# Substitutions in an antibody Fv against Cas2

The target is the CRISPR-associated endoribonuclease Cas2 from Actinomycetes.

Target sequence: MATLTVIAAYDVREDDRRARLAALLQAYGDRVQKSVFVMMLEEEELEELRGHVGRIIDPKTDSFLVYRQCSPCWDKQLTVGQARTPSPVRYWAVF

Starting Fv, numbered sequentially along each chain: VH: QVQLVQSGAEVKKPGASVKVSCKASGYTGTPALMHWVRQAPGQGLEWMGYISTSTGHTKYAQNFQDRVTMTRDTSISTAYMELSRLRSDDTAVYYCARTEINDYSDEQIEYWGQGTTVTVSS VL: DIVMSQSPSSLSASVGDRVTITCKSSQSLFDSDYDANLLAWYQQKPGKSPKLLIYWASNRASGVPDRFSGSGSGTDFTLTISSLQPEDFATYYCQQQYNGYTFGQGTKLEIK

Computed backbone of the complex, before any changes:
């Protein structure tokens, strides 16, 4: 299965769990702003991530959301202010 | 507990490429970052980038973005750093270093390889 | 990338002296996910790999003597050695961990 561009956003109240989640997501992608990461994952990697996230968050108080983003749509992103995005150019030419 | 063993010293000419390996033994199932850090003779530490051992996701320092490629082979627990278009000022000791991401880590670099000397001379 | 500047580049001191080394970053290192300033200090002796001293600006790593302390926030950070010992003559590096893992250029601490 092809690589997916994935945007993940989270709301984690407890400081220790939030730091652990941010550290985990650093191994999967880049933080683009507070509590938002962009990742390039295969389906198997996304499922593996879901398992790791499940061991960190408290499902009663925390949320973790994943949105799949098409690659051409990612190239048309708009950023304002302090937002940081990974360079999209390297993989754009892959057919 | 994790040990990092790097490939041996290399001598290269300007314009060539070098590929240094770093094999990890011990616990490798948890997400981790494998960093590459170099140090030229008499100079400071220079962070080059990292690769995620889980996904292959890379982050490169800007000065190396155009010339460095980091890869890994999960089947043999080995990370690689390839630096292309070598010049004499790329002569350095190249270290791999590992950050583990787990419940009991402080997310700091915990383990260092022994270093690989790369010499670039005409 | 975040630029890290250390000062001084080198310094000479005697055993028993109080030593301070400063580190400045080109942008704030405070990270709201960690609720901490992502700045570390390392010690390196010739022929050895770096040794972590301080993480998150002020937390002493395991096994590091009490004479080492870190302080600062935002863009300005300080490593202090309260009473210099013979084994403390080394090169010291700050490292930002906010975006990438960039080192400062180092401060060589020499015996006077």
């Amino acid at each position: 299965m092809a690589t997916l561009t994935v945007i993940a956003a989270y709301d984690v109240r407890e400081d220790d769990r939030r730091a652990r989640l941010a550290a985990l997501l650093q191994a999967y992608g880049d933080r683009v702003q507070k509590s938002v990461f962009v990742m390039m994952l295969e389906e198997e990697e996304l499922e593996e991530l879901r398992g790791h996230v499940g061991r960190i968050i408290d499902p009663k108080t925390d949320s973790f959301l994943v949105y799949r983003q098409c690659s051409p749509c990612w190239d048309k992103q708009l950023t304002v202010g302090q937002a940081r995005t990974p360079s999209p150019v390297r993989y754009w030419a892959v057919f | 507990q994790v040990q990092l063993v790097q490939s041996g010293a290399e001598v290269k000419k300007p314009g060539a490429s070098v590929k240094v390996s770093c094999k990890a033994s011990g616990y490798t199932g948890t997400p981790a970052l494998m960093h590459w850090v170099r140090q030229a003779p008499g100079q400071g530490l220079e962070w080059m980038g990292y690769i995620s051992t889980s996904t292959g996701h890379t982050k490169y320092a800007q000065n190396f973005q155009d010339r460095v490629t980091m890869t890994r082979d999960t089947s043999i627990s080995t990370a690689y750093m390839e630096l292309s278009r070598l010049r004499s000022d790329d002569t350095a000791v190249y270290y791999c270093a590992r950050t583990e991401i787990n419940d009991y880590s402080d997310e700091q670099i915990e383990y260092w390889g022994q270093g690989t000397t790369v010499t670039v001379s005409s | 990338d975040i630029v890290m500047s250390q000062s001084p580049s080198s310094l000479s001191a005697s055993v028993g002296d109080r030593v301070t080394i400063t580190c400045k970053s080109s942008q704030s290192l405070f990270d709201s996910d960690y609720d901490a300033n992502l700045l570390a200090w390392y010690q390196q002796k010739p022929g050895k790999s770096p040794k972590l001293l301080i993480y998150w600006a002020s937390n002493r790593a395991s096994g590091v003597p009490d004479r080492f302390s870190g302080s600062g926030s935002g863009t300005d950070f300080t490593l202090t050695i309260s009473s210099l010992q013979p084994e403390d003559f080394a090169t010291y590096y700050c490292q930002q961990q906010y975006n990438g893992y960039t080192f400062g250029q180092g401060t060589k601490l020499e015996i006077k």

All structures and effects on binding described here are computed predictions, not laboratory measurements.

## Round 1: heavy-chain S52F

Heavy-chain S52, in CDR-H2, rests against target A27 and hydrogen-bonds to its backbone. With phenylalanine here, predicted affinity decreases sharply. No reliable complex emerges, probably because the ring lacks serine's hydroxyl and needs too much room beside the target helix.

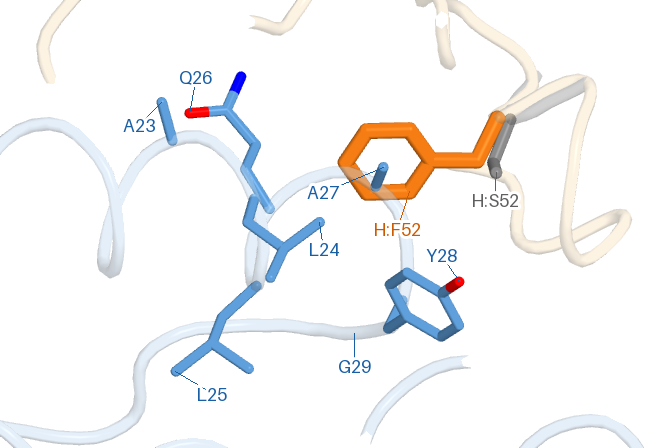
Heavy-chain S52F overlaid on the parent's pose near target A27 and Y28, with the old side chain gray, the new one orange and target residues blue. Here and below, any dashes link polar atoms that lie close in one sampled model; some don't hold up in repeat predictions, and the text doesn't count them.

## Round 2: heavy-chain Y50T

Heavy-chain Y50, also in CDR-H2, only grazes target Q26. The threonine variant ranks far lower and cannot be placed with confidence. So slight a contact hardly explains this; the ring may support neighboring binder residues.

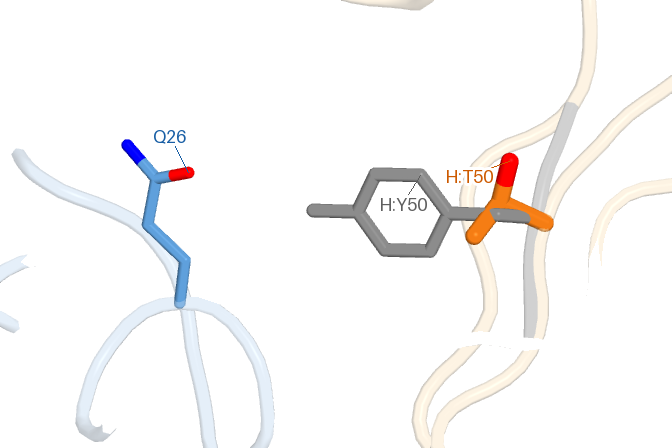
Heavy-chain Y50T beside target Q26.

## Round 3: light-chain Y98E

In CDR-L3, light-chain Y98 makes marginal contact with target R31. Glutamate is strongly favored by the calculation. It forms a salt bridge with R31, joining light-chain D31 and D33 around that positive charge, which likely explains the gain. This variant becomes the parent.

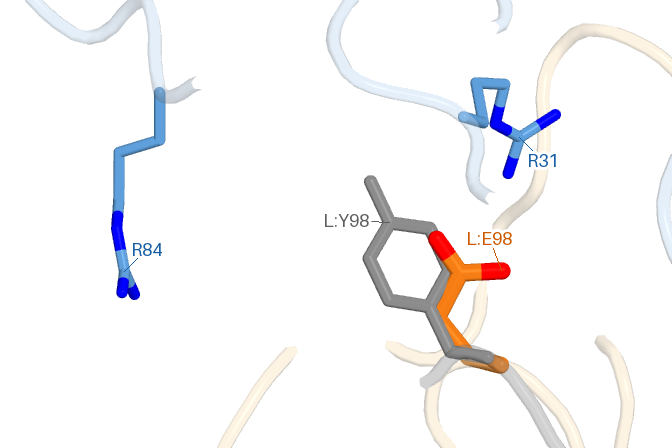
Light-chain Y98E with target R31 and R84.

## Round 4: heavy-chain H57V and light-chain S32Y

Heavy-chain H57 lies against target Y28 and G29 and hydrogen-bonds to D30, while light-chain S32 bonds through its backbone to target R18. The pair greatly underperforms in silico, leaving the binding mode uncertain. Valine cannot replace histidine's hydrogen bond, but the bulky tyrosine could also be responsible.

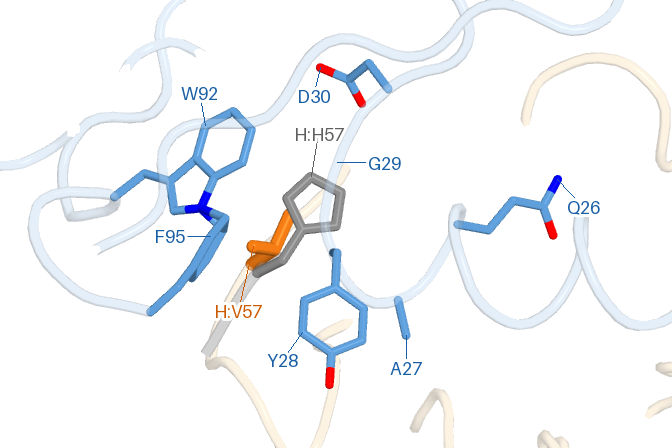
Heavy-chain H57V near target Y28, G29 and D30.

## Round 5: light-chain S32Q/E98Y

These substitutions lengthen light-chain S32, beside target R18, and replace the glutamate paired with target R31. The variant is predicted to bind much worse. Q32 keeps the backbone bond and reaches target K34, and light-chain D33 gains a bond to target S35. Given round 3, the lost salt bridge is the likeliest cause.

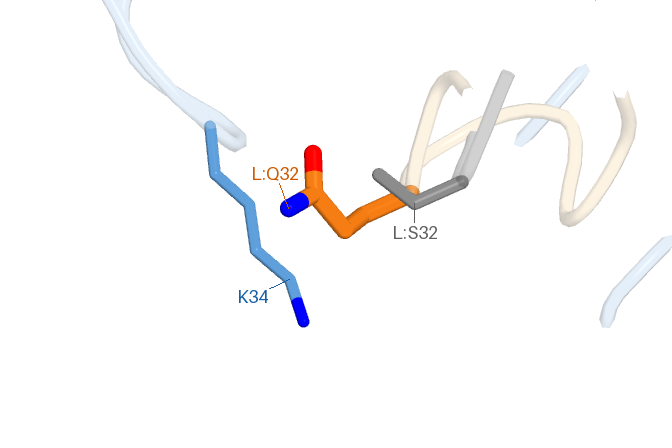
Light-chain S32Q beside target K34.

## Round 6: heavy-chain H57Y/D103A

Heavy-chain H57 hydrogen-bonds to target D30, and D103 in CDR-H3 forms a salt bridge with target R20. Replacing both ranks far lower, with no dependable pose. Tyrosine may fit histidine's site poorly, and alanine removes a charge; their effects cannot be separated.

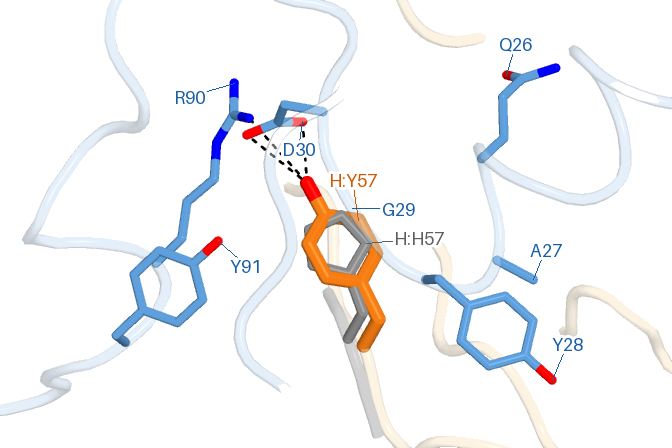
Heavy-chain H57Y near target Y28, G29 and D30.

## Round 7: heavy-chain Y50L

Leucine replaces the heavy-chain tyrosine that brushes target Q26. Predicted affinity decreases. L50 makes no lasting target contact, and light-chain Y101 loses its hydrogen bond to Q26, suggesting that the Y50 ring helps position its neighbors.

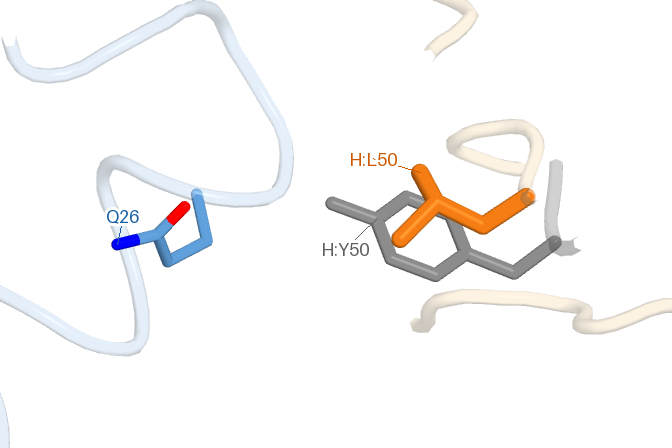
Heavy-chain Y50L beside target Q26.

## Round 8: heavy-chain I101Y and light-chain Y34A

Both residues lie along one target helix, heavy-chain I101 against A23 and L24 and light-chain Y34 against A19. The calculation strongly disfavors the pair and finds no convincing arrangement. Crowding at one site, a gap at the other, or both could spoil this nonpolar fit.

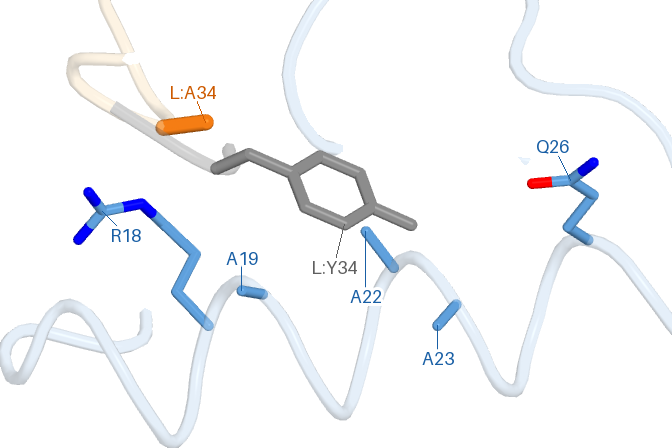
Light-chain Y34A overlaid on the parent's pose near target A19, A22 and A23.

## Round 9: heavy-chain H57R and light-chain D31Y

In the parent, heavy-chain H57 bonds to target D30, and light-chain D31 pairs with target R31. The variant is predicted to bind far worse, and its pose is unresolved. Arginine might complement D30 in charge yet be too long, while tyrosine gives up a salt bridge.

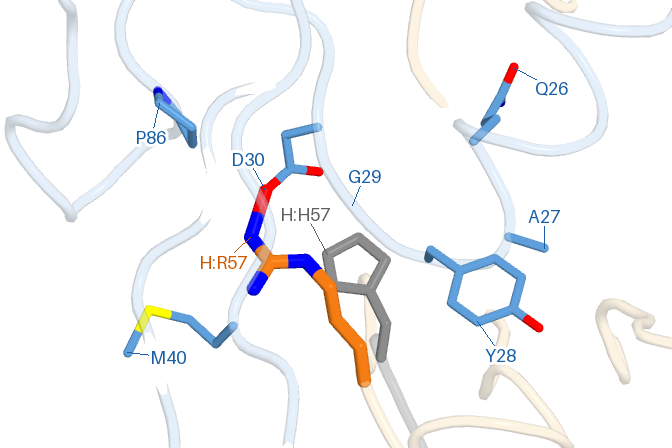
Heavy-chain H57R near target Y28, G29 and D30.

## Round 10: heavy-chain S52T

Threonine adds a methyl group to heavy-chain S52, which bonds to the backbone of target A27. The variant ranks far lower. The A27 contacts survive, but heavy-chain L33 loses touch with target Q26, and heavy-chain I101 with target L24. Even a little extra bulk seems to shift the surrounding fit.

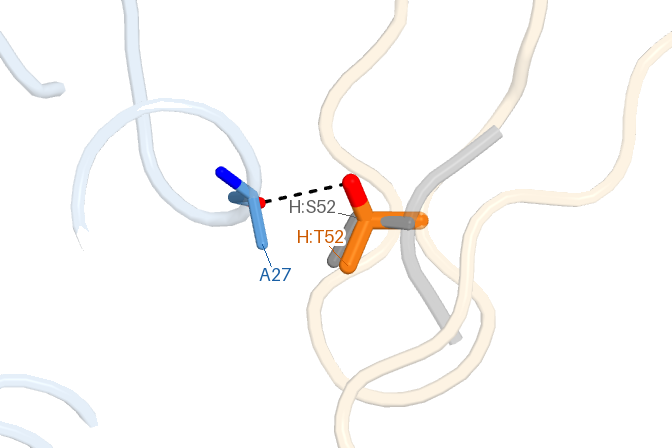
Heavy-chain S52T beside target A27.

## Round 11: heavy-chain D106N

Heavy-chain D106, in CDR-H3, has no persistent target contact. Its neutral counterpart, asparagine, outperforms it in silico and is carried forward. N106 also lacks a steady partner; elsewhere, heavy-chain H57 gains a bond to the target G29 backbone and heavy-chain P31 leaves target L24. These contacts do not clearly explain the gain.

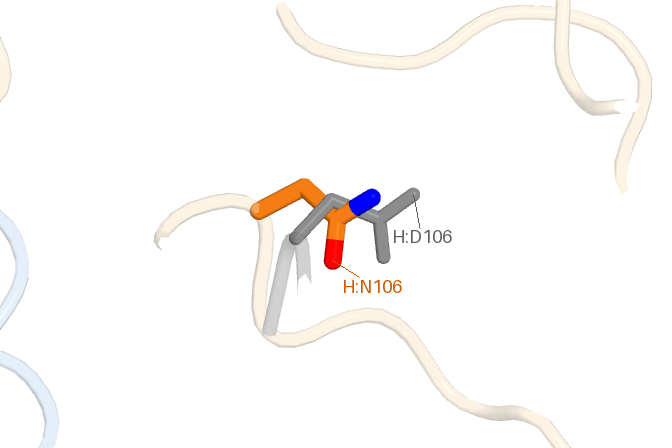
Heavy-chain D106N, with no target residue close enough to draw.

## Round 12: heavy-chain S54P and light-chain D35N

Heavy-chain S54 skims target Y28, E45 and E48, while light-chain D35 sits near the like-charged target D15. Predicted affinity increases, and both substitutions enter the parent. P54 nestles against target A27 and Y28, and N35 hydrogen-bonds to D15. Closer packing, relief of repulsion, or both may contribute.

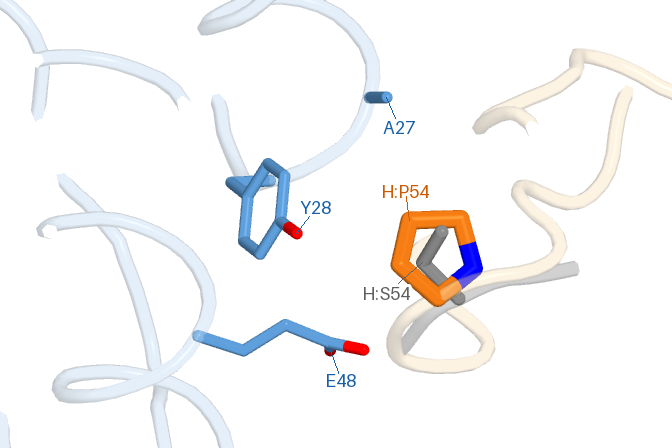
Heavy-chain S54P with target A27, Y28 and E48.

## Round 13: heavy-chain T55V/D103L

Heavy-chain T55 bonds to the target A27 backbone and touches Y28 and E45; heavy-chain D103 pairs with target R20. The double substitution ranks higher and becomes the parent.

V55 contacts target Y28, L41 and E45. L103 bonds through its backbone to R20 and settles among target L24, H52, R55 and I56. Heavy-chain Y50 and N106 gain bonds to the target backbone at Q26 and D16, respectively. Burying nonpolar surface plausibly outweighs the lost polar contacts, although neither substitution is tested alone.

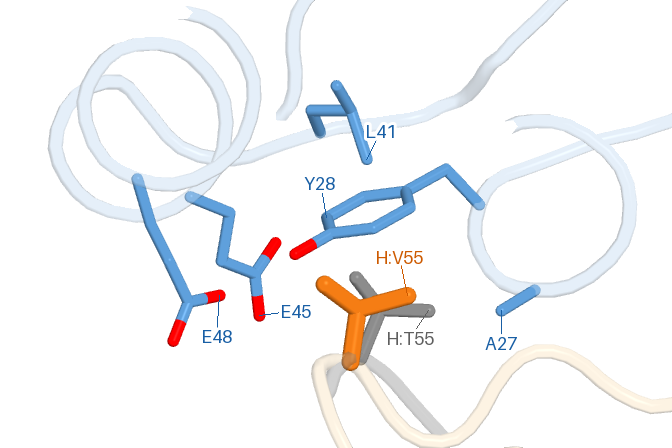
Heavy-chain T55V with target A27, Y28, L41 and E45.

## Round 14: heavy-chain Y50Q/N106Q

Both heavy-chain residues now hydrogen-bond to the target backbone, Y50 at Q26 and N106 at D16 and R20. The glutamines are disfavored by the calculation. Q106 still bonds to D16 but leaves R20, and Q50 has no stable contact. Rounds 2 and 7 make the missing ring a likely contributor.

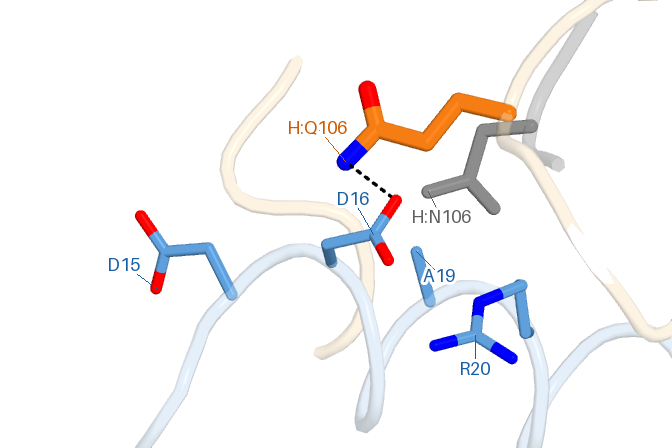
Heavy-chain N106Q near target D16 and R20.

## Round 15: light-chain S32E/N35E

In CDR-L1, S32 bonds to target R18 and touches K34, while N35 bonds to target D15. Predicted affinity is essentially unchanged, so the parent stays. The glutamates still touch K34 and D15, but those hydrogen bonds disappear. The contacts leave unclear why an acid near D15 is tolerated here.

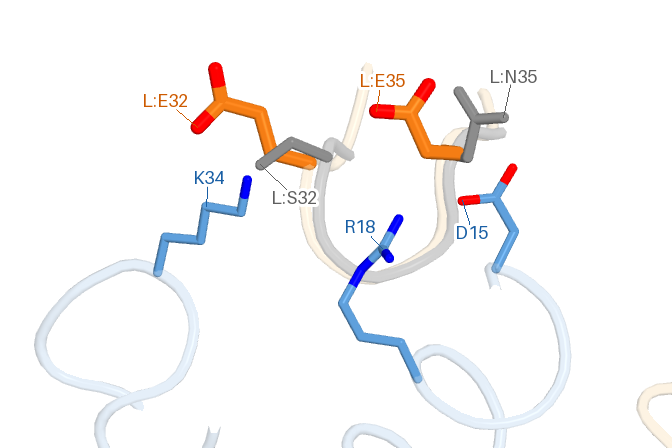
Light-chain S32E/N35E with target D15, R18 and K34.

## Round 16: heavy-chain S52L

Leucine replaces the heavy-chain serine bonded to the backbone of target A27. It underperforms in silico by a wide margin, yielding no trustworthy complex. As with phenylalanine and threonine, the side chain is probably too large.

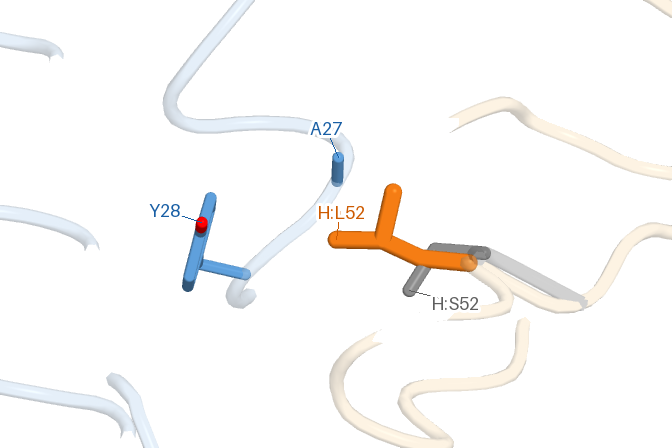
Heavy-chain S52L overlaid on the parent's pose near target A27 and Y28.

## Round 17: heavy-chain S52I/N102D

Heavy-chain S52 sits against target A27, whereas N102 in CDR-H3 only just reaches target R20. The variant ranks far lower, without a credible pose. The other substitutions at position 52 point to isoleucine's bulk, leaving aspartate's effect unknown.

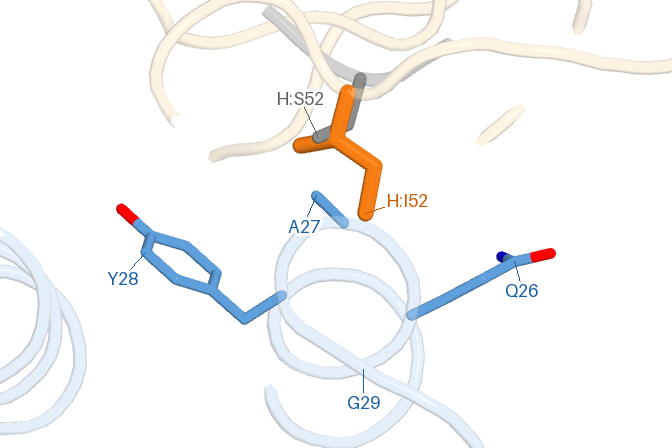
Heavy-chain S52I overlaid on the parent's pose near target Q26 through G29.

## The resulting design

The best design overall comes from round 13 and is predicted to bind far better than the start, in a confidently modelled complex. It carries heavy-chain S54P/T55V/D103L/D106N and light-chain D35N/Y98E.

Final Fv: VH: QVQLVQSGAEVKKPGASVKVSCKASGYTGTPALMHWVRQAPGQGLEWMGYISTPVGHTKYAQNFQDRVTMTRDTSISTAYMELSRLRSDDTAVYYCARTEINLYSNEQIEYWGQGTTVTVSS VL: DIVMSQSPSSLSASVGDRVTITCKSSQSLFDSDYNANLLAWYQQKPGKSPKLLIYWASNRASGVPDRFSGSGSGTDFTLTISSLQPEDFATYYCQQQENGYTFGQGTKLEIK

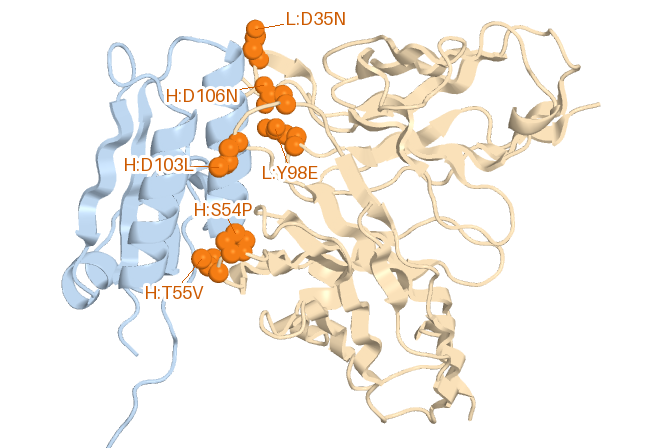
The final complex, with the target pale blue, the binder pale orange and side chains that differ from the start as orange spheres.

## What this target wants from a binder

The predictions favor acidic side chains around target R31, at light-chain positions 31, 33 and especially 98. Along the target helices they favor nonpolar packing: heavy-chain P54 and V55 against target Y28, and heavy-chain I101 and L103 against target L24. That evidence comes from paired substitutions, as does the case for keeping heavy-chain H57 beside target D30 and light-chain Y34 beside target A19.

The calculation also prefers a small serine at heavy-chain 52, tyrosine at heavy-chain 50, and asparagine over aspartate at heavy-chain 106. Light-chain N35 suits target D15, although glutamates at light-chain 32 and 35 are tolerated together. The clearest changes to avoid, by these predictions, are enlarging heavy-chain S52, removing the ring of heavy-chain Y50 and giving up the salt bridge of light-chain E98.